Fitting a helical minibinder to a hemerythrin domain-containing protein

A surface that mixes greasy side chains with lysines and arginines poses a chemical problem: a binder must cover the nonpolar patches without stranding the neighboring charges away from water. The target here, a hemerythrin domain-containing protein from Comamonas, presented such a surface, mostly on helices. All structures and binding effects described below were computed rather than measured.

Target sequence: MNIDKFKADHLAILSGIQRLRDLTRLGVPAADEIAAALVKFSTTIRLHLAAEDKFLYPSLEKSQDPQIVAMSQRFEREMADIAQRFMAFARNWNVGAKIAADFDGFRRAANLTLKPVWDRMQQENREFYPRIEAM

Starting binder, a minibinder of 91 residues: MAEERRRDLEEFREMMRDAFEERKEDIKKLPPEKRKKELKLLEEIGADYIKFIQNIIKVEPPSPEEREKDRKFLKFIRKEIKEALKEIEKL

The two are predicted to dock like this:
């Protein structure tokens, strides 16, 4: 199965996290730019998840390898929690005034939220996607 | 057991509509001088949603029922984009 689109989405997500961290290093003056980047980044994640639900997971249900099916079910379940926490974070900090009013709170929330997203994208790139490609 | 049905595309359409409405409400709370930038971003988000749906249609042509749902969703987003652009012109 060709998963180049999903791998490209992961690169975009990893780049988006790095962009957010770089902007955050600029401090409060970047608050409006941070919020805009976060809103756009959250759109990227929403659309990536929708594409996985529409195309990737239905295709994996047809796999005759029960280990692929079991791995995909586990990954989908684990991703739901990460995605929910990220969407709540993005909603809470979606305007520059909110970030500027509590920049330390934003930084703490970002650190707690973005690392699991980063780690999961890398785990899928390292462990999940190669198995799907080898099908 | 943990095998929930996958999220239906209509559930994503509803989430996108809700996110759009929430964003519009947040923008209304901003000072007028900050709204123009946020409305431009809202228009960009809408364009991303349109592109996403159009790409799905190319890859997997919809059933008649899904086609109508796509049409209604695209009409909604296009209307929201037009409203955002009109508000930008007033600012």
């Amino acid at each position: 199965m060709n998963i180049d689109k999903f791998k490209a989405d992961h690169l975009a997500i990893l780049s988006g996290i790095q962009r957010l961290r770089d902007l955050t290093r600029l401090g409060v003056p970047a608050a409006d730019e941070i919020a805009a980047a976060l809103v756009k980044f959250s759109t990227t994640i929403r659309l990536h998840l929708a594409a996985e639900d529409k195309f990737l997971y239905p295709s994996l249900e047809k796999s005759q390898d029960p280990q692929i099916v079991a791995m995909s079910q586990r990954f989908e379940r684990e991703m739901a929690d990460i995605a929910q926490r990220f969407m709540a974070f993005a909603r809470n900090w979606n305007v520059g005034a909110k970030i500027a009013a509590d920049f330390d709170g934003f930084r703490r929330a970002a650190n707690l939220t973005l690392k699991p997203v980063w780690d999961r994208m890398q785990q899928e790139n390292r462990e999940f996607y190669p198995r799907i490609e080898a099908m | 057991m943990a095998e929930e049905r996958r999220r239906d595309l209509e559930e994503f359409r509803e989430m996108m509509r809700d996110a759009f409405e929430e964003r519009k409400e947040d923008i209304k709370k901003l000072p007028p001088e900050k709204r123009k930038k946020e409305l431009k971003l809202l228009e960009e988000i809408g364009a991303d949603y349109i592109k996403f749906i159009q790409n799905i249609i190319k890859v997997e042509p919809p059933s008649p029922e899904e086609r109508e749902k796509d049409r209604k969703f695209l009409k909604f987003i296009r209307k929201e984009i037009k409203e955002a652009l009109k508000e930008i012109e007033k600012l």

The starting binder met the target mainly with its first two helices and served as the initial working design. Each mutant was made from, and compared with, the working design of the moment. Substitutions always refer to the binder.

The R7L+E60V mutant was predicted to bind far less strongly than the working design. Binder R7, in helix 1, had only grazed target D53, while E60, in a loop, had formed a salt bridge with target K54. Valine cannot keep that pairing, but the mutant had no reliable modelled placement, so the cause remained uncertain.

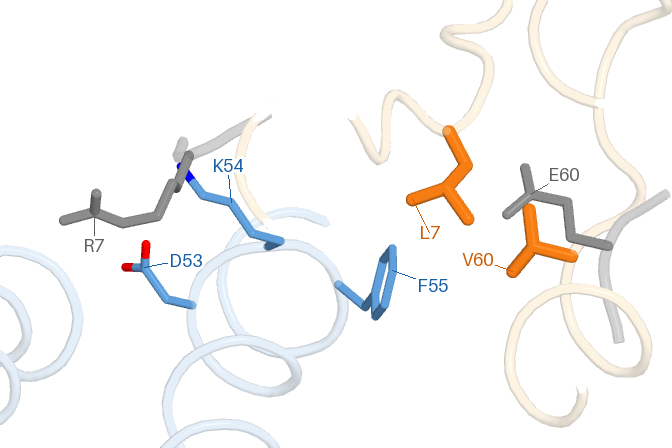
R7L and E60V near target D53, K54 and F55, with old side chains gray, new ones orange and target residues blue. These views use one predicted model apiece and draw its polar contacts as dashes; a bond that most other predictions lack is treated as absent in the text.

E44Y+V59F was expected to show much weaker binding. In helix 2, E44 had lain at the edge of target K40, and V59 had rested on target F55. Both became bulky aromatics, and without a dependable complex neither could be singled out.

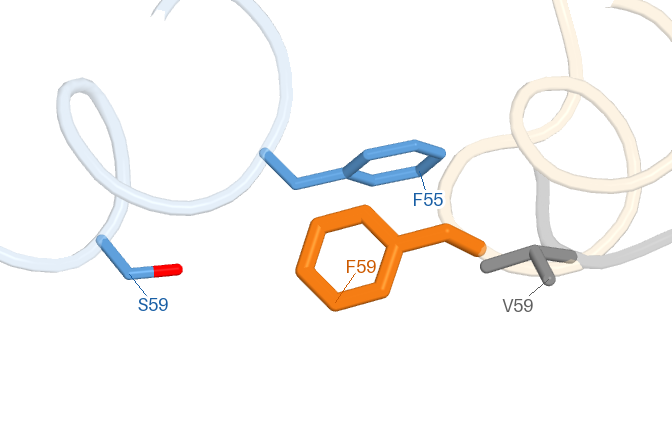
V59F beside target F55 and S59.

In the F12V+E44W mutant, predicted recognition of the target was far poorer, and no convincing arrangement emerged. Binder F12, in helix 1, had covered target A50, which a short valine might fail to reach. Position 44 had also again traded its acid for a large ring near target K40.

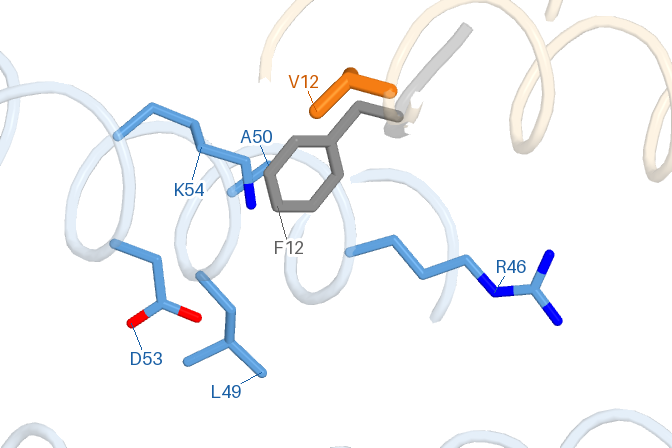
F12V with target R46, L49, A50, D53 and K54.

Given D48F+Y49N, the binder was predicted to bind much worse. In helix 2, D48 had paired with target K40, and Y49 had lain against target T43 and L47. The substitutions plausibly removed both a charge partner and a nonpolar cover, although the mutant could not be placed with confidence.

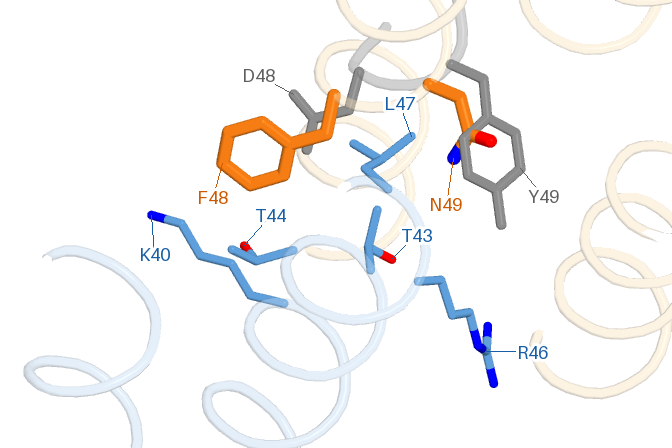
D48F and Y49N among target K40, T43, T44, R46 and L47.

E3K+F52E seemed, in the models, to bind far less strongly, with no settled position on the target. Binder E3 had made no lasting contact, whereas F52, in helix 2, had covered target L47, A50 and A51. Burying a carboxylate against such nonpolar residues is costly, making F52E the likelier cause.

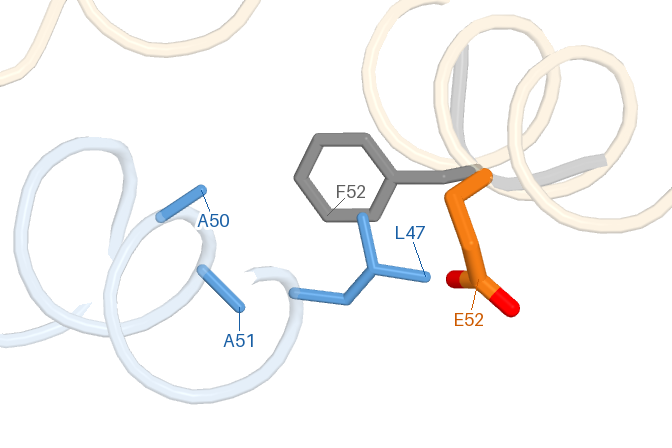
F52E near target L47, A50 and A51, with the mutant laid onto the earlier design's pose.

R7E+Y49F+V59F was expected to show stronger binding, and it became the working design. Binder F59 reached target K5 and F6 as well as F55, F49 kept target L47 but left T43, and E7 had no consistent contact. The binder shifted, bringing its D8 against target K54 and F55, with a salt bridge to the lysine. Binder R6 lost its contact with target P58 and its bridge to E61, and binder F52 left target A50. Wider nonpolar coverage may have helped, though the credit could not be divided. V59F was evidently not prohibitive in itself, which cast suspicion on its earlier partner, E44Y.

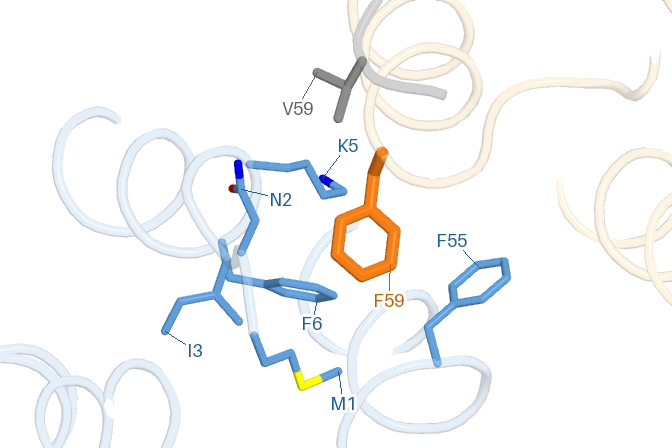
V59F with target M1, N2, I3, K5, F6 and F55, the old binder laid onto the new pose.

In K34M+F59L, predicted recognition was better, and both substitutions were carried forward. Binder K34, in helix 2, gave up a salt bridge with target D32, which methionine only brushed. L59 retained target F6 and F55 but no longer met K5. Leucine may have fitted those rings more comfortably, but the contacts alone did not explain the gain.

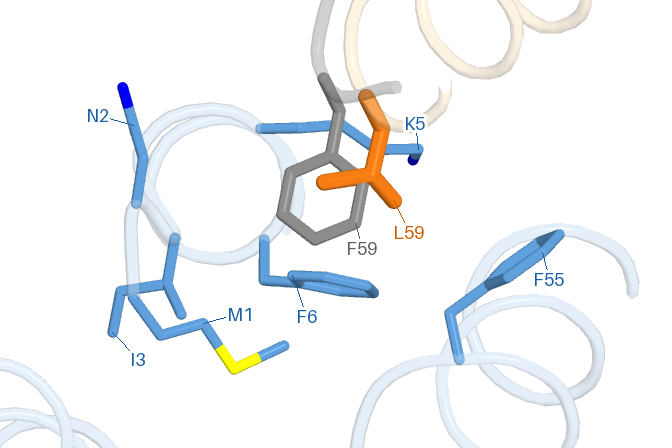
F59L with target M1, N2, I3, K5, F6 and F55.

With I45L+I56T+E60V, the binder was predicted to bind much worse and had no trustworthy placement. In helix 2, I45 had rested on target K40 and T43, and I56 on target K5 and F55. Binder E60 had also touched F55, so the mutant altered that ring's surroundings on top of reshaping position 45.

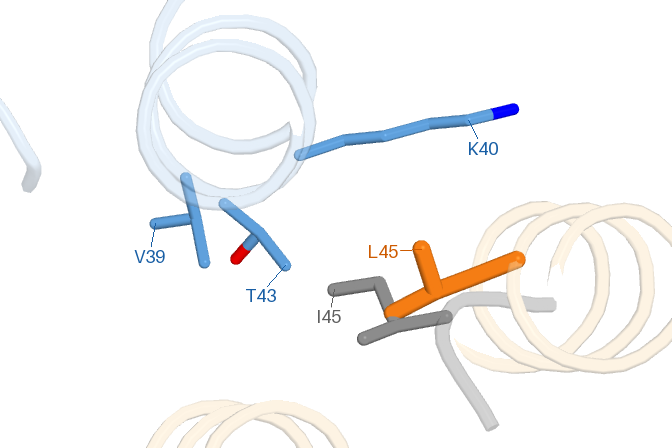
I45L beside target V39, K40 and T43.

E38R+I56T appeared far weaker in its predicted binding, again without a credible complex. Binder E38, in helix 2, had no regular target contact. Suspicion therefore fell on I56T, which put a smaller, polar side chain by target F55, though an effect of the charge reversal could not be excluded.

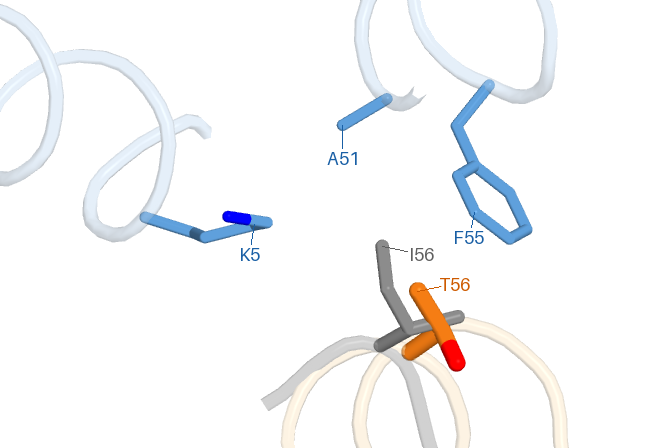
I56T near target K5, A51 and F55.

E11K+F52Y was expected to show much weaker binding. Binder E11, in helix 1, had formed a salt bridge with target K54, which a lysine would tend to repel. Binder F52 had nestled against target K5, L47 and A51, where an added hydroxyl might lack room or a partner. The uncertain model left both explanations open.

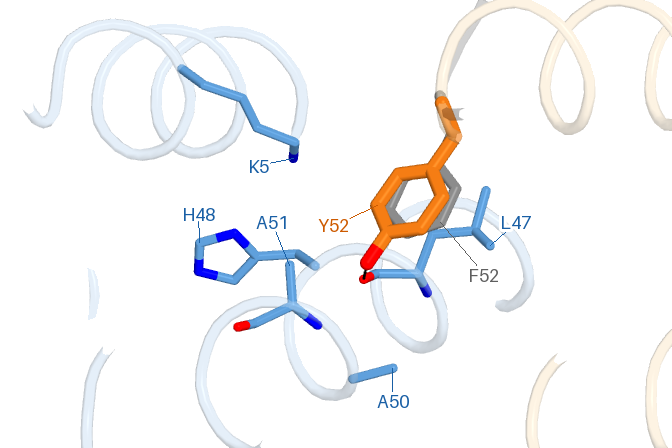
F52Y among target K5, L47, H48, A50 and A51.

In D8N+R23A+I56R, predicted recognition was poorer. In helix 1, N8 replaced the salt bridge to target K54 with a hydrogen bond to its backbone, and A23 lost arginine's hydrogen bond to the backbone of target N94. Binder R56 held neither target K5 nor F55. The binder shifted, and new contacts from its L9, M16 and A19 apparently failed to offset the losses, which included those of binder L41 with target A36 and V39.

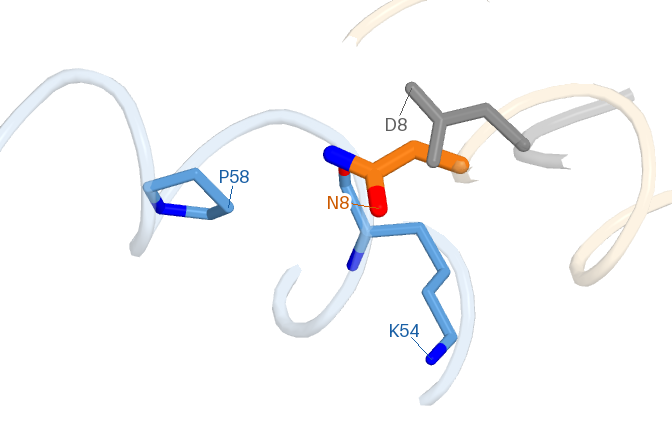
D8N near target K54 and P58, with the old binder laid onto the new pose.

Given E22W+M34K, the binder was predicted to bind much worse. In helix 1, W22 lay against target R91, where glutamate had formed a salt bridge. Binder K34 regained its bridge to target D32, while F12 lost target A51. The restored charge pair evidently did not rescue the mutant, and either substitution could have contributed to the drop.

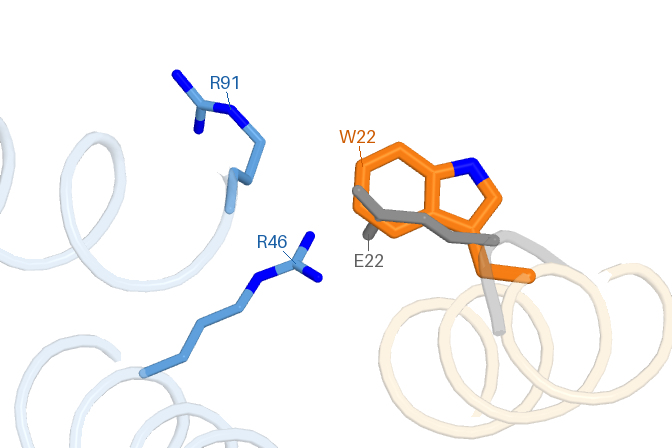
E22W beside target R46 and R91.

D26K+I56V seemed, by prediction, to bind less strongly. In helix 1, K26 kept a hydrogen bond to target N94, but it brought positive charge toward the region of target R91. Binder V56 still touched target F55 but lost K5, suggesting that isoleucine's extra carbon provided useful reach.

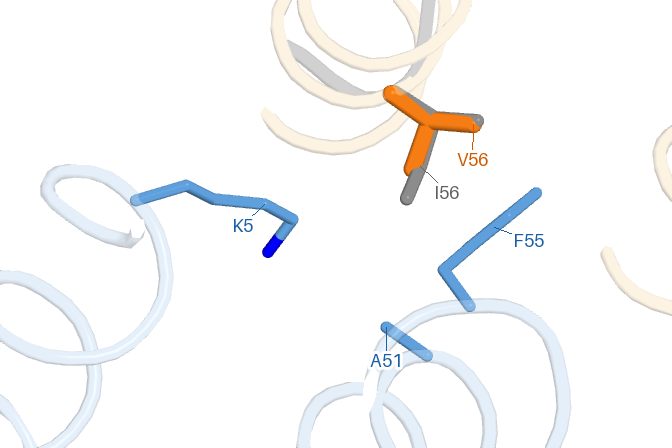
I56V with target K5, A51 and F55.

E44D+I45E was expected to show far weaker binding. The shorter D44 lost the salt bridge that binder E44 had by then formed with target K40, and E45 took over that pairing while leaving target T43. The binder shifted, and its D8 and F12 parted from target K54. Moving the charge to a formerly nonpolar position may have upset the wider fit.

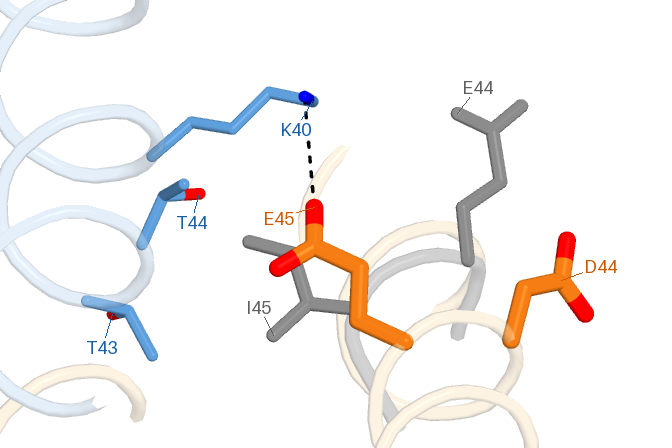
E44D and I45E near target K40, T43 and T44, with the old binder laid onto the new pose.

In D26I+N55E, predicted recognition was better, and this mutant became the working design. Binder N55, in helix 2, had scarcely reached target K5, whereas E55 lay along it and formed a salt bridge, despite the like charge of target D9 nearby. Binder I26 surrendered the hydrogen bond to target N94 and only skimmed N94 and V95. Binder E44 now touched target K40 without bridging to it, and binder F12 lost target A51. The new charge pair was a plausible source of the gain, though it was not tested alone.

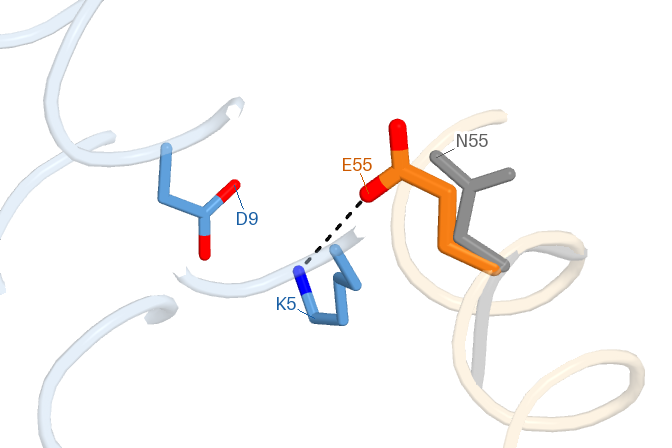
N55E beside target K5 and D9.

With A19F+I26D+I45L, the binder was predicted to bind worse. In helix 1, F19 gained contact with target V39, and D26 bonded to target N94 and R91. Binder L45 touched target T43 as well as K40, while binder E44 lost K40. These mostly added contacts did not account for the decline.

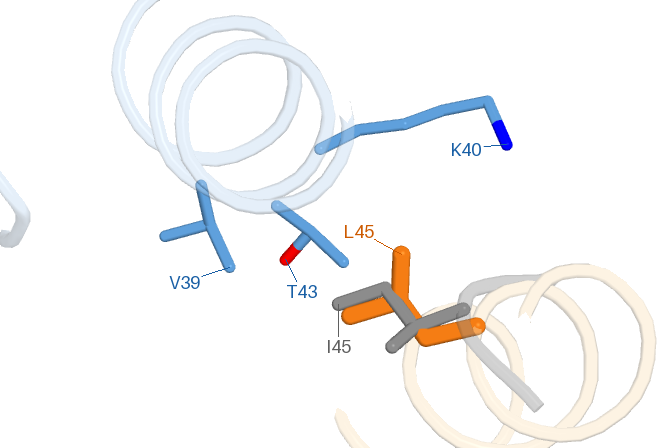
I45L with target V39, K40 and T43.

F12T+I45R appeared to bind far less strongly in the models, and it adopted a different orientation. Binder F12 had spanned target A50, K54 and F55, whereas T12 only grazed target T43 and M87. Binder R45 lay against target A36 instead of K40. Losing the ring and introducing a positive charge near that lysine could each have displaced the binder.

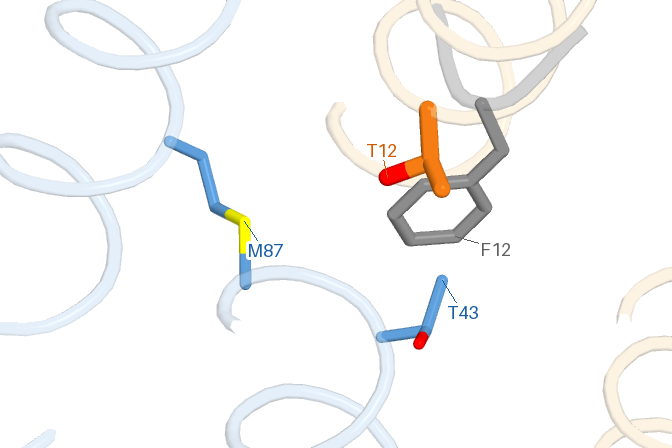
F12T near target T43 and M87, with the old binder laid onto the new pose.

The best design overall carried R7E, D26I, K34M, Y49F, N55E and V59L. It was predicted to bind far better than the starting binder, with a confidently modelled interface.

Final binder: MAEERREDLEEFREMMRDAFEERKEIIKKLPPEMRKKELKLLEEIGADFIKFIQEIIKLEPPSPEEREKDRKFLKFIRKEIKEALKEIEKL

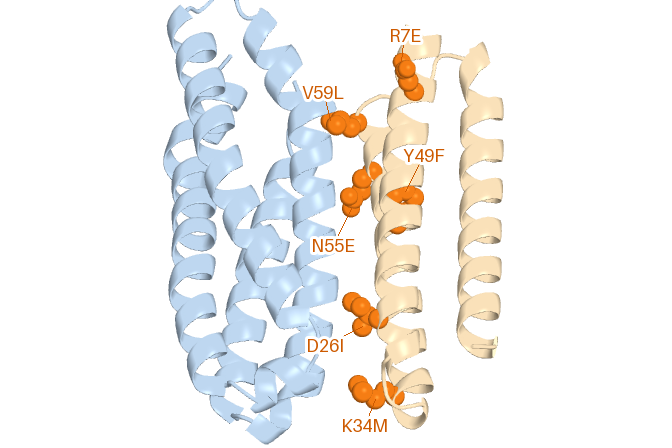
The whole final complex, with the target pale blue, the binder pale orange and side chains that differ from the start as orange spheres.

For this target, the predictions favored a nonpolar core: phenylalanines at binder positions 12, 49 and 52 over the patch formed by target L47, A50, A51 and F55, with isoleucine at 56 and leucine at 59 extending the cover toward target K5 and F6. Binder L41 covered target A36 and V39, binder I45 leaned on target K40, and binder M15 lay against target R46 and A50.

Around that core, the predictions favored acids facing the target's lysines: binder D8 and E11 at K54, E44 and D48 at K40, and E55 at K5. Binder R23 supplied a hydrogen bond to the backbone of target N94, while polar bonds from positions 26 and 34 appeared dispensable. Mutants that shrank binder positions 12 or 56, put polar groups at 52, charged 45 or placed aromatics at 44 were all disfavored. Because substitutions always came in combination, these preferences remained inferences rather than isolated effects.